A phenylalanine on one of the target's helices, flanked by a leucine and a neighbouring strand, offers a greasy foothold on a surface rich in lysine and arginine. The target is a CinA C-terminal domain-containing protein from unclassified Deltaproteobacteria, possibly just one domain of it, and its partner is a 63-residue minibinder. Every structure and every change in binding described here is computed, not measured.

Target sequence: MRIEEKLVRLLKQKRKTLSLAESCTGGWVAKRLTDIPGASLVFQVGVVTYSAKAKQKILKIPAQTLKRYGEVSEQTAFLMAKGAQKISKTDYAASITGIAGPTGGTKAKPIGTVCFALLSKNRHHIKKVVFHGNRTQIRSQSATTVLELLYRWIKE

Starting binder: QEDEERSTSSFLRRILYDLIEEGEKDMDDESAESIEQMKWVLGEEDEEGKKMADDFLEKFKKR

In silico complex, binder last:
């Protein structure tokens, strides 16, 4: 069974809802969820914020946090997920922000750096990974990773 | 790589604290606007975070 199908079934079973805030994945996570018939029962909103201004305007991320932490950071991932959760009022929210390449890496944040945040009402889980591969591979691995993290975290 | 469960309010308050600390250096409009946005992010239930933000914004008004 595909991980996105497992996640949709788990959310249905628990009667829980999910929202997404994507950046580097460009909608791939939302696409994979909506491939599953009945996903609309559990998946409420997917937002793609593909610029710093979009993060500020749509997700209400404070300008000073983007200045201080950058668009790819644990703090920015957290605020992205929180913004999506507040807009949609879902039980869970998740975010993905990272450097898919082929450019944009630094020594501190090399190409392949991706930050994830998972939120429930009172709890959170943050993860930072450095993936290997080309732009498509990094984006694809990021989408799989957030779905697996969500499934594992919600299943407990 | 911490798997321990953590409060979302605690994490948000740390971000707010960092923004207040930076904002007190310049006390400019962008800092006040960012603190106002953090109040919205925190939500109405986080009384401690609201107080932190309101204390800063009061100082900003009196600058």
């Amino acid at each position: 069974m595909r991980i996105e199908e497992k996640l949709v079934r788990l959310l249905k079973q628990k009667r829980k809802t999910l929202s997404l805030a994507e950046s580097c994945t460009g909608g791939w996570v939302a696409k994979r969820l909506t491939d599953i018939p009945g996903a609309s029962l559990v998946f409420q909103v997917g937002v793609v914020t593909y610029s710093a201004k979009a993060k500020q305007k749509i997700l209400k991320i404070p300008a000073q946090t983007l200045k201080r932490y950058g668009e790819v950071s644990e703090q920015t991932a957290f605020l992205m997920a929180k913004g999506a959760q507040k807009i949609s009022k879902t039980d869970y929210a998740a975010s993905i922000t990272g450097i898919a390449g082929p450019t944009g890496g630094t020594k501190a944040k090399p190409i392949g750096t991706v930050c994830f945040a998972l939120l429930s009402k009172n709890r959170h889980h943050i993860k930072k990974v450095v993936f290997h591969g080309n732009r498509t591979q990094i984006r694809s691995q990021s989408a799989t990773t957030v779905l697996e993290l969500l499934y594992r975290w919600i299943k407990e | 790589q911490e798997d321990e469960e953590r409060s979302t309010s605690s994490f948000l308050r740390r971000i707010l604290y960092d923004l207040i600390e930076e904002g007190e250096k310049d006390m400019d409009d962008e800092s006040a606007e960012s603190i106002e946005q953090m109040k919205w992010v925190l939500g109405e239930e986080d009384e401690e975070g609201k107080k932190m933000a309101d204390d800063f914004l009061e100082k900003f008004k009196k600058r």

In the starting model, the binder's short strand pairs with the target's strand at His124. Its first helix lies over the target's Phe78 and Leu79 and reaches Arg68, while its second covers Pro62, Gln64 and Lys86. Below, residues numbered up to 50 are the binder's, and higher numbers are the target's. Each step is compared with the parent sequence, the best design so far.

Step 1. How would you characterise the impact of E5D, S7H and I15V on the bound state?

Prediction: The bound state is destabilised, and the parent sequence stays. The binder's Glu5 forms a salt bridge with the target's Arg123, which the shorter aspartate loses. Ile15 rests against Gln75 and Leu79, whereas valine only grazes them. His7, like the serine before it, makes little contact. Lost reach at positions 5 and 15 is a plausible cause.

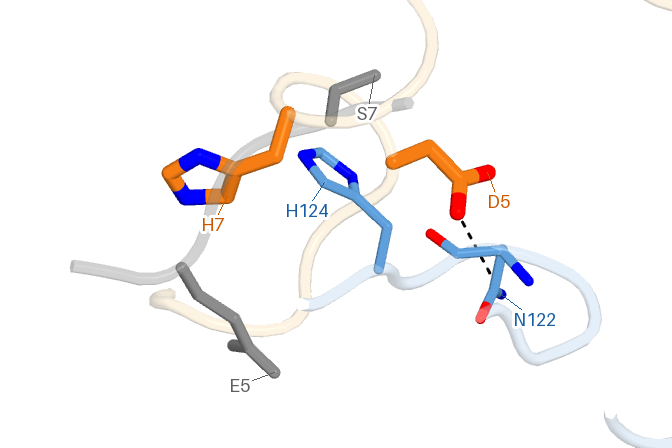
E5D and S7H near the target's Asn122 and His124, with the old binder laid onto the new pose; old side chains are gray, new ones orange and target residues blue. Dashes in these pictures mark polar contacts in a single prediction; a bond that most other predictions lack is treated as absent in the text.

Step 2. Is binding to the target worse or better with S7T, S31A and V41A?

Prediction: Neither; it is about the same, so the parent sequence is kept. Thr7 gains a hydrogen bond from its backbone to the target's His124, but the binder's Thr8 loses its hold on Asn122. Ala41 gives up valine's packing on Lys82, while Met38 and Trp40 find new contacts. Position 31 stays peripheral. Gains and losses may cancel.

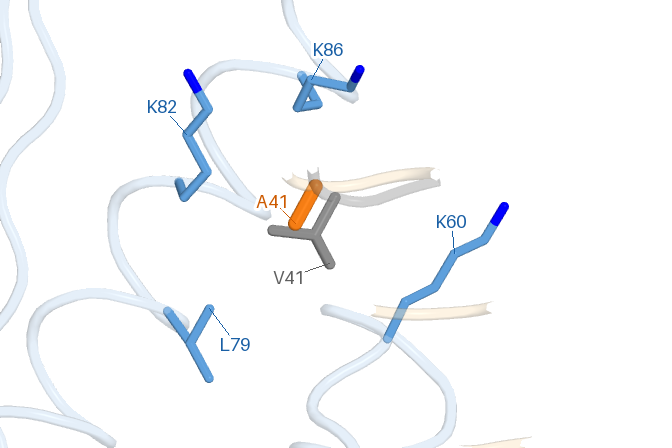
V41A beside the target's Lys60, Leu79, Lys82 and Lys86.

Step 3. Rate S7T, T8V, F11M and D29E as a modification to the binder's binding.

Prediction: Beneficial, most likely, and all four enter the parent sequence. Thr8 lies against the target's Phe78 and Asn122; valine keeps the backbone bond to Asn122 and nestles among Lys82, Leu119 and Arg123. Swapping a hydroxyl for a methyl plausibly suits this partly nonpolar niche. Met11 keeps phenylalanine's contacts except Ile126, Thr7 again bonds to His124, and Glu29 makes no lasting contact. No substitution can be credited alone.

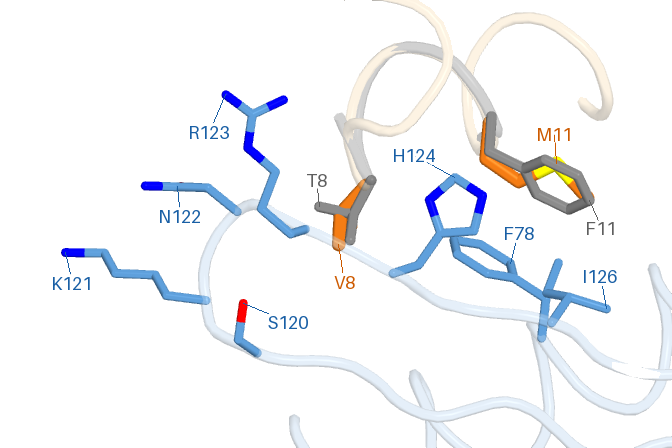
T8V and F11M with the target's Phe78, Ser120 to His124, and Ile126.

Step 4. Would the E2W, S31Y and M38L variant hurt the binder's grip on the target?

Prediction: Yes, it would weaken binding greatly, and the variant is dropped. Trp2 reaches the target's Leu118, His125, Leu149 and Trp153, which glutamate does not. Tyr31 presses on Gln64, and Leu38 keeps methionine's contact with Pro62. However, the binder's Asp18 loses its salt bridge to Arg68, and Glu30 its hydrogen bond to Gln64. The added bulk may disturb these polar pairings.

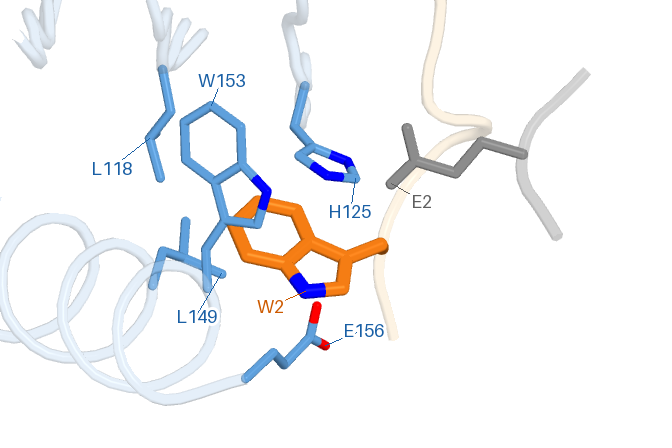
E2W near the target's Leu118, His125, Leu149, Trp153 and Glu156, with the old binder laid onto the new pose.

Step 5. Identify the impact of T7Q, L12G and S31P on the binding strength of this binder.

Prediction: Binding strength decreases sharply, so the parent sequence stands. Gln7 loses threonine's bond to the target's His124. Leu12 covers Phe78 and Lys82, a job glycine cannot do without a side chain. Pro31 moves against Gln64, which loses its hydrogen bond with the binder's Glu30. Glycine and proline may also unsettle their helices.

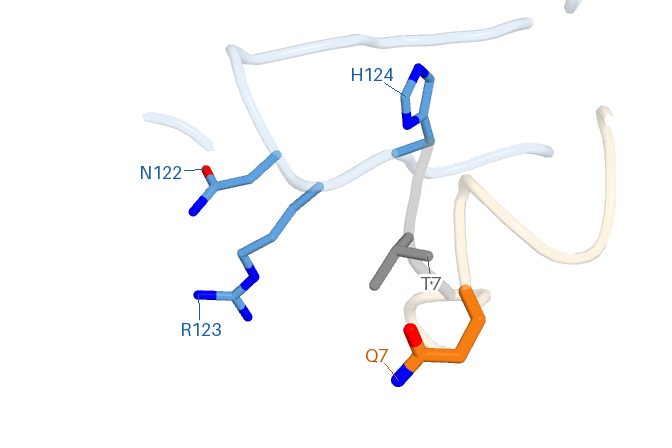
T7Q beside the target's Asn122, Arg123 and His124.

Step 6. What impact do V8I, E30D and G43K have on the bound state?

Prediction: The bound state is essentially unaltered, and nothing is carried forward. Ile8 keeps valine's contacts and adds the target's Phe78 and His124. The backbone of Lys43 bonds to Lys86, and the binder's Glu45 pairs with Lys82. Against this, the shorter Asp30 loses glutamate's hydrogen bond to Gln64, perhaps offsetting the gains.

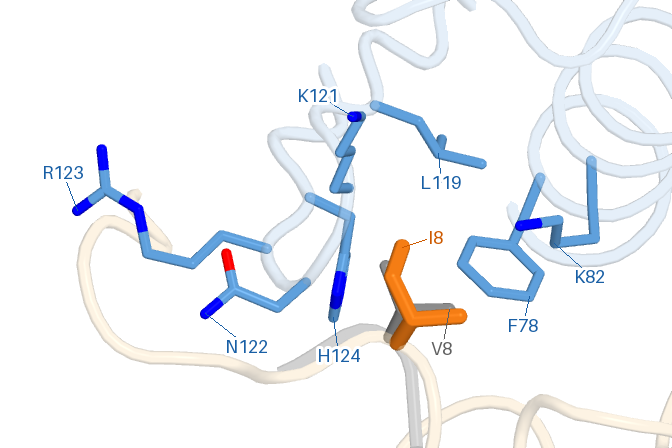
V8I among the target's Phe78, Lys82, Leu119 and Lys121 to His124.

Step 7. Do S31A, Q37D and G43E make binding worse or better?

Prediction: Better, and all three join the parent sequence. Asp37 keeps glutamine's contact with the target's Lys60 but leaves Pro62. Where glycine only brushes Lys86, Glu43 bonds to it through the backbone, and the binder's Glu45 gains a salt bridge to Lys82. Ala31 remains marginal. Lys43 brings similar contacts in step 6 without a net gain, so extra negative charge near these lysines may be what helps.

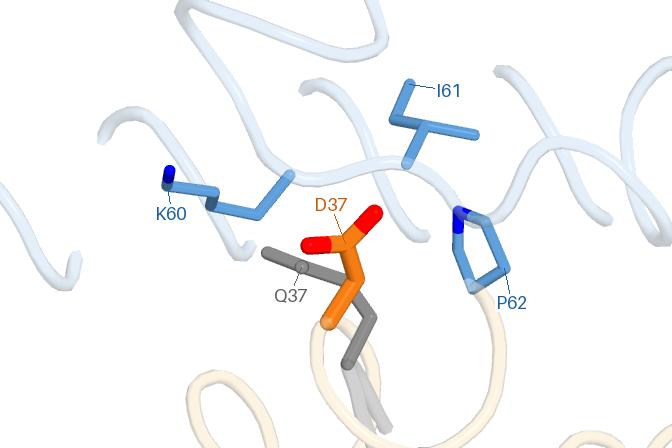
Q37D beside the target's Lys60, Ile61 and Pro62.

Step 8. How do E21W, E30T and E45K rate as a modification to binding?

Prediction: Very harmful, most likely; the parent sequence is retained. The binder's Glu30 now forms a salt bridge with the target's Lys67, and Glu45 with Lys82. Both bridges vanish: Thr30 lies against Lys60 instead, and Lys45 has no stable partner. Trp21, replacing a peripheral glutamate, gains contact with Gln64. Removing acids from opposite a basic surface probably outweighs that.

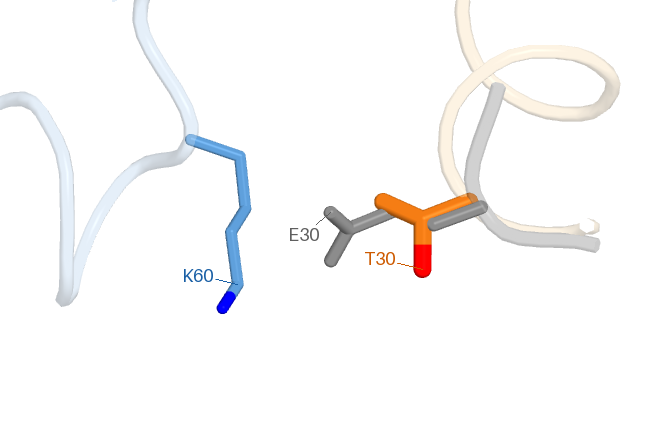
E30T and the target's Lys60, with the old binder laid onto the new pose.

Step 9. Would T7S, V8T and E30D hurt the binder's grip?

Prediction: Yes, they would weaken it severely, and they are discarded. Ser7 preserves the bond to the target's His124. Thr8 returns to Phe78 and Asn122, giving up valine's contacts with Lys82, Leu119 and Arg123. Asp30 loses the bridge to Lys67, and the binder's Asp18 loses its bridge to Arg68. Since E30D is part of a neutral variant in step 6, suspicion falls on position 8, though the parent sequence has changed since then.

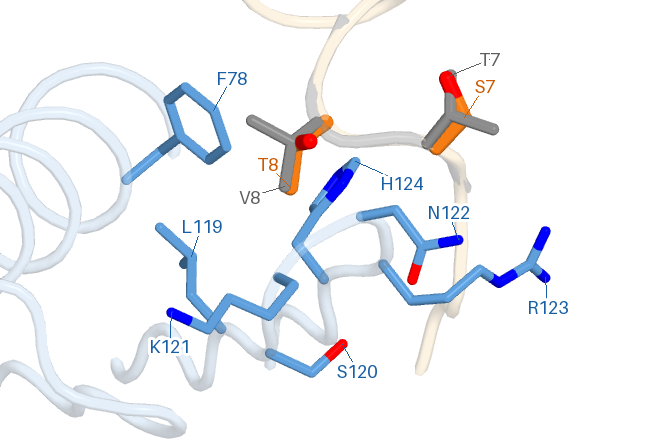
V8T and T7S with the target's Phe78 and Leu119 to His124.

Step 10. Identify the impact of M11F, R14M and E30K on binding strength.

Prediction: Binding strength decreases greatly, leaving the parent sequence in place. Phe11 keeps methionine's contacts and regains the target's Ile126, while Met14 loses arginine's faint touch on His124. Lys30 replaces the acid that pairs with Lys67, and the binder's Asp18 again loses its bridge to Arg68. The charge reversal is the likeliest cause, although it is not isolated.

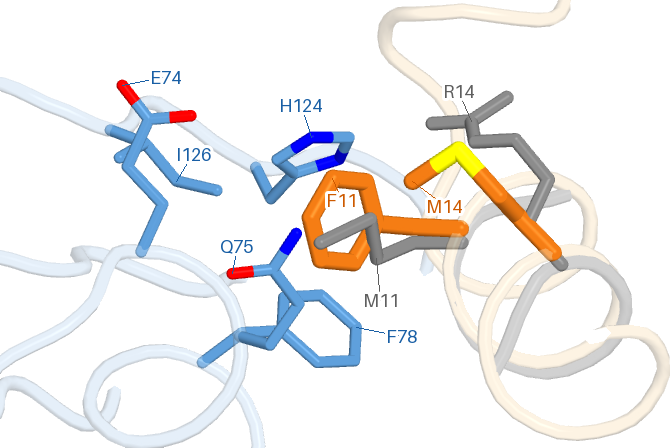
M11F and R14M near the target's Glu74, Gln75, Phe78, His124 and Ile126.

Step 11. How would you characterise the effect of E5N, V8A and E30A on the bound state?

Prediction: The bound state is strongly destabilised, and the variant is set aside. Ala8 bonds to the target's His124 through its backbone but loses valine's packing and its bond to Asn122. Ala30 cannot pair with Lys67, and Asn5 loses what is only a glancing contact in this parent sequence. The binder's Met11 also leaves Gln75 and His124. Trimming positions 8 and 30 probably loosens both ends of the interface.

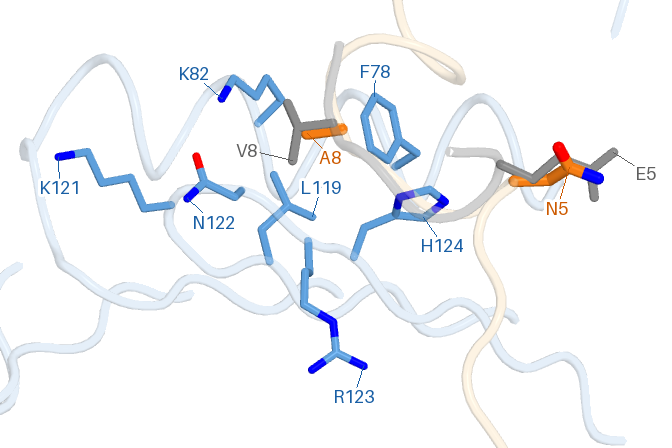
V8A and E5N with the target's Phe78, Lys82, Leu119 and Lys121 to His124.

Step 12. Is binding worse or better with V8P, L12E, E30F and D37E?

Prediction: Much worse, and the parent sequence stays. The variant cannot be placed reliably on the target, so its contacts are unknown. Proline lacks the backbone NH that Val8 can offer, Glu12 puts charge where leucine covers the target's Phe78, and Phe30 removes the partner of Lys67. Any of these could matter; lengthening the acid beside Lys60 with D37E looks milder.

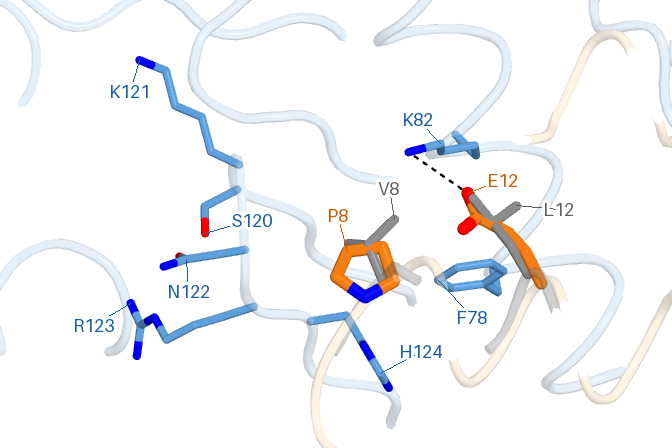
V8P and L12E with the target's Phe78, Lys82 and Ser120 to His124.

Step 13. Rate D28S, E33Q and K50L as a modification to the binder's binding.

Prediction: Beneficial, most likely, and the parent sequence takes all three. Position 28 only skims the target's Gln64 before and after, and positions 33 and 50 make no lasting contact. Elsewhere, the binder's Trp40 gains Leu59 and Ile87, and Ile15 regains Gln75. The substituted residues' own contacts do not explain the result; an indirect effect on the binder's fold is possible.

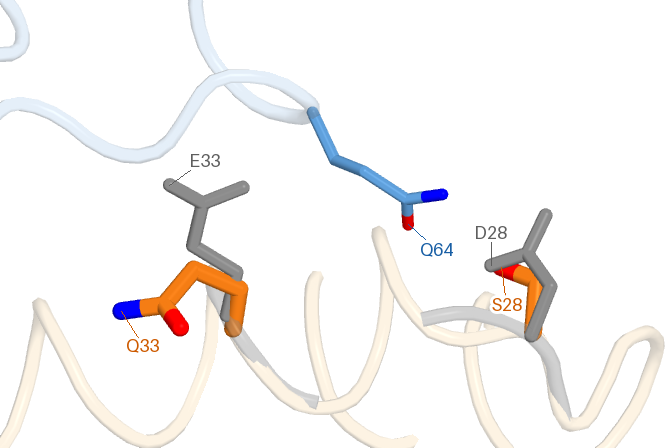
D28S and E33Q with the target's Gln64.

Step 14. Would the E4D, E5P and V41A variant hurt the binder's grip on the target?

Prediction: No, binding should hold steady, and the parent sequence is unchanged. Glu5, here paired with the target's Arg123 again, becomes a proline whose backbone bonds to His124. Ala41 loses valine's packing on Lys82, and position 4 remains marginal. Neither the Arg123 salt bridge nor Val41 appears essential.

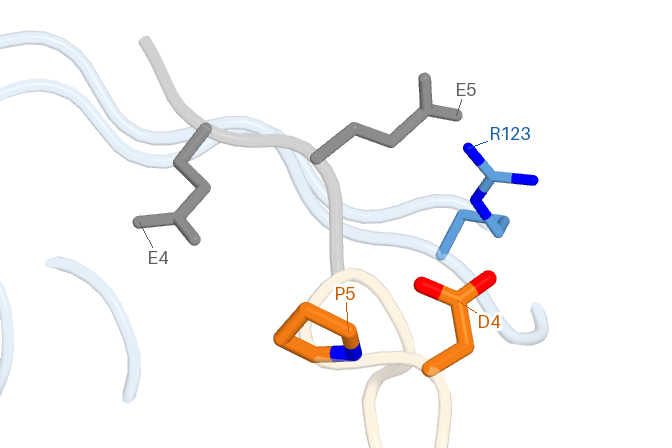
E5P and E4D near the target's Arg123, with the old binder laid onto the new pose.

Step 15. What is the impact of R6T, M38K and E45T on binding strength?

Prediction: Binding strength decreases steeply, and the variant is rejected. No trustworthy bound arrangement emerges, so only the old contacts offer clues. The binder's Arg6 pairs with and leans on the target's His124, Met38 covers Pro62 and Leu79, and Glu45 bridges to Lys82. Lysine on that nonpolar patch and the loss of an acid are both plausible causes, as is the shorter side chain at position 6.

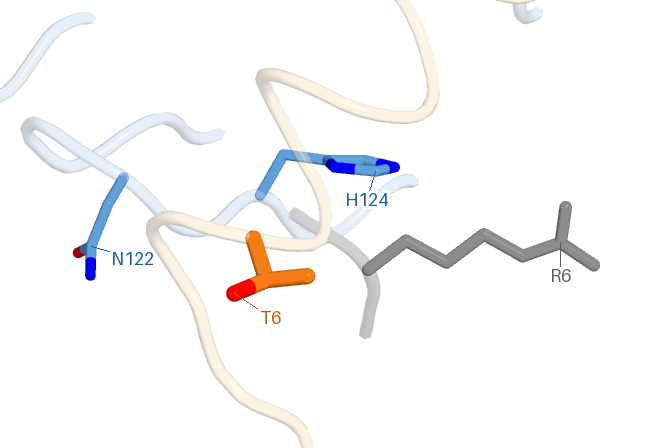
R6T near the target's Asn122 and His124, with the variant laid onto the earlier design's pose.

Step 16. Characterise the impact of Q1N, E4D, E5P and M11P on the bound state.

Prediction: The bound state is heavily destabilised, so the parent sequence is kept. Positions 1 and 4 contribute little contact, and Pro5 behaves as in step 14, where E4D and E5P are tolerated. That points to Pro11, which keeps the target's Phe78 and His124 but loses Gln75. It probably distorts the first helix, since the binder's Val8 also loses Leu119, Arg123 and its backbone bond to Asn122.

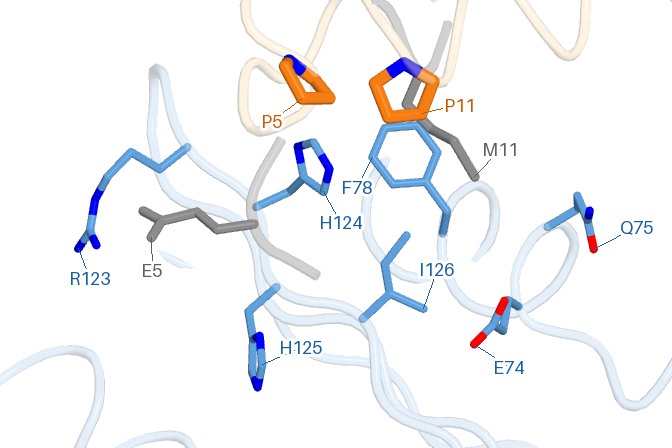
M11P and E5P with the target's Glu74, Gln75, Phe78 and Arg123 to Ile126.

Step 17. Is binding to the target worse or better with E4K, E22H and E44R?

Prediction: Worse, and none is adopted. His22 still lies against the target's Arg68 but offers a hydrogen bond in place of glutamate's salt bridge. Lys4 and Arg44 lose the faint contacts of the glutamates they replace. All three make the binder less negative, which probably suits this basic site poorly.

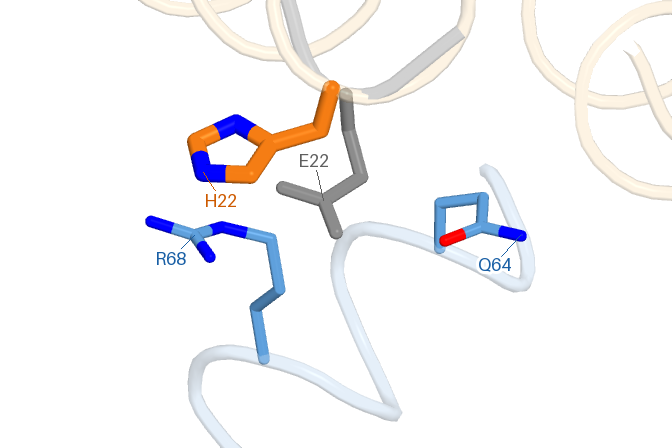
E22H beside the target's Gln64 and Arg68.

The best design comes from step 13 and carries the substitutions of steps 3, 7 and 13. It is predicted to bind far better than the starting binder, with a confidently modelled interface.

Final binder: QEDEERTVSSMLRRILYDLIEEGEKDMSEEAAQSIEDMKWVLEEEDEEGLKMADDFLEKFKKR

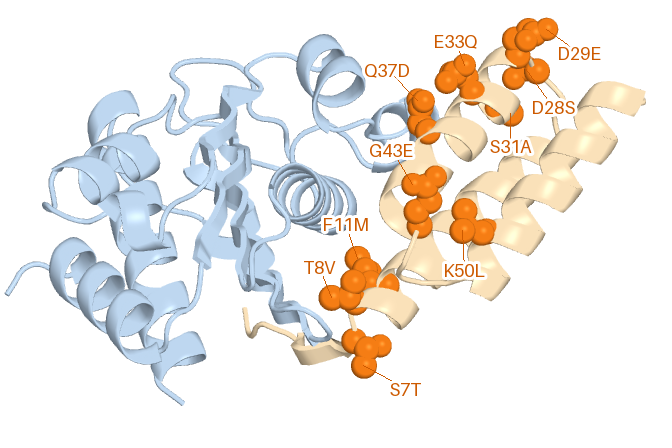
The whole final complex, with the target pale blue, the binder pale orange and side chains that differ from the start as orange spheres.

Because substitutions always come in groups, the lesson for each position is an inference. The predictions favor a binder whose backbone at positions 6 to 8 bonds to the target's His124 and Asn122, with valine or perhaps isoleucine at position 8 beside Leu119. They favor nonpolar side chains at 11, 12 and 15 over the target's Phe78 and Leu79, methionine at 38 across Pro62 and Leu79, and tryptophan at 40 against Leu59, Lys86 and Ile87. Around this core they favor acids: the binder's Glu22, Glu30, Asp37 and Glu45 face the target's Arg68, Lys67, Lys60 and Lys82, with Glu43 near Lys86. Positions 5 and 41 appear more forgiving. The things to avoid are removing or reversing the charges at 22, 30 and 45, shrinking or charging the nonpolar core, putting proline or glycine in the first helix, and adding aromatic bulk at the edges at the expense of existing polar contacts.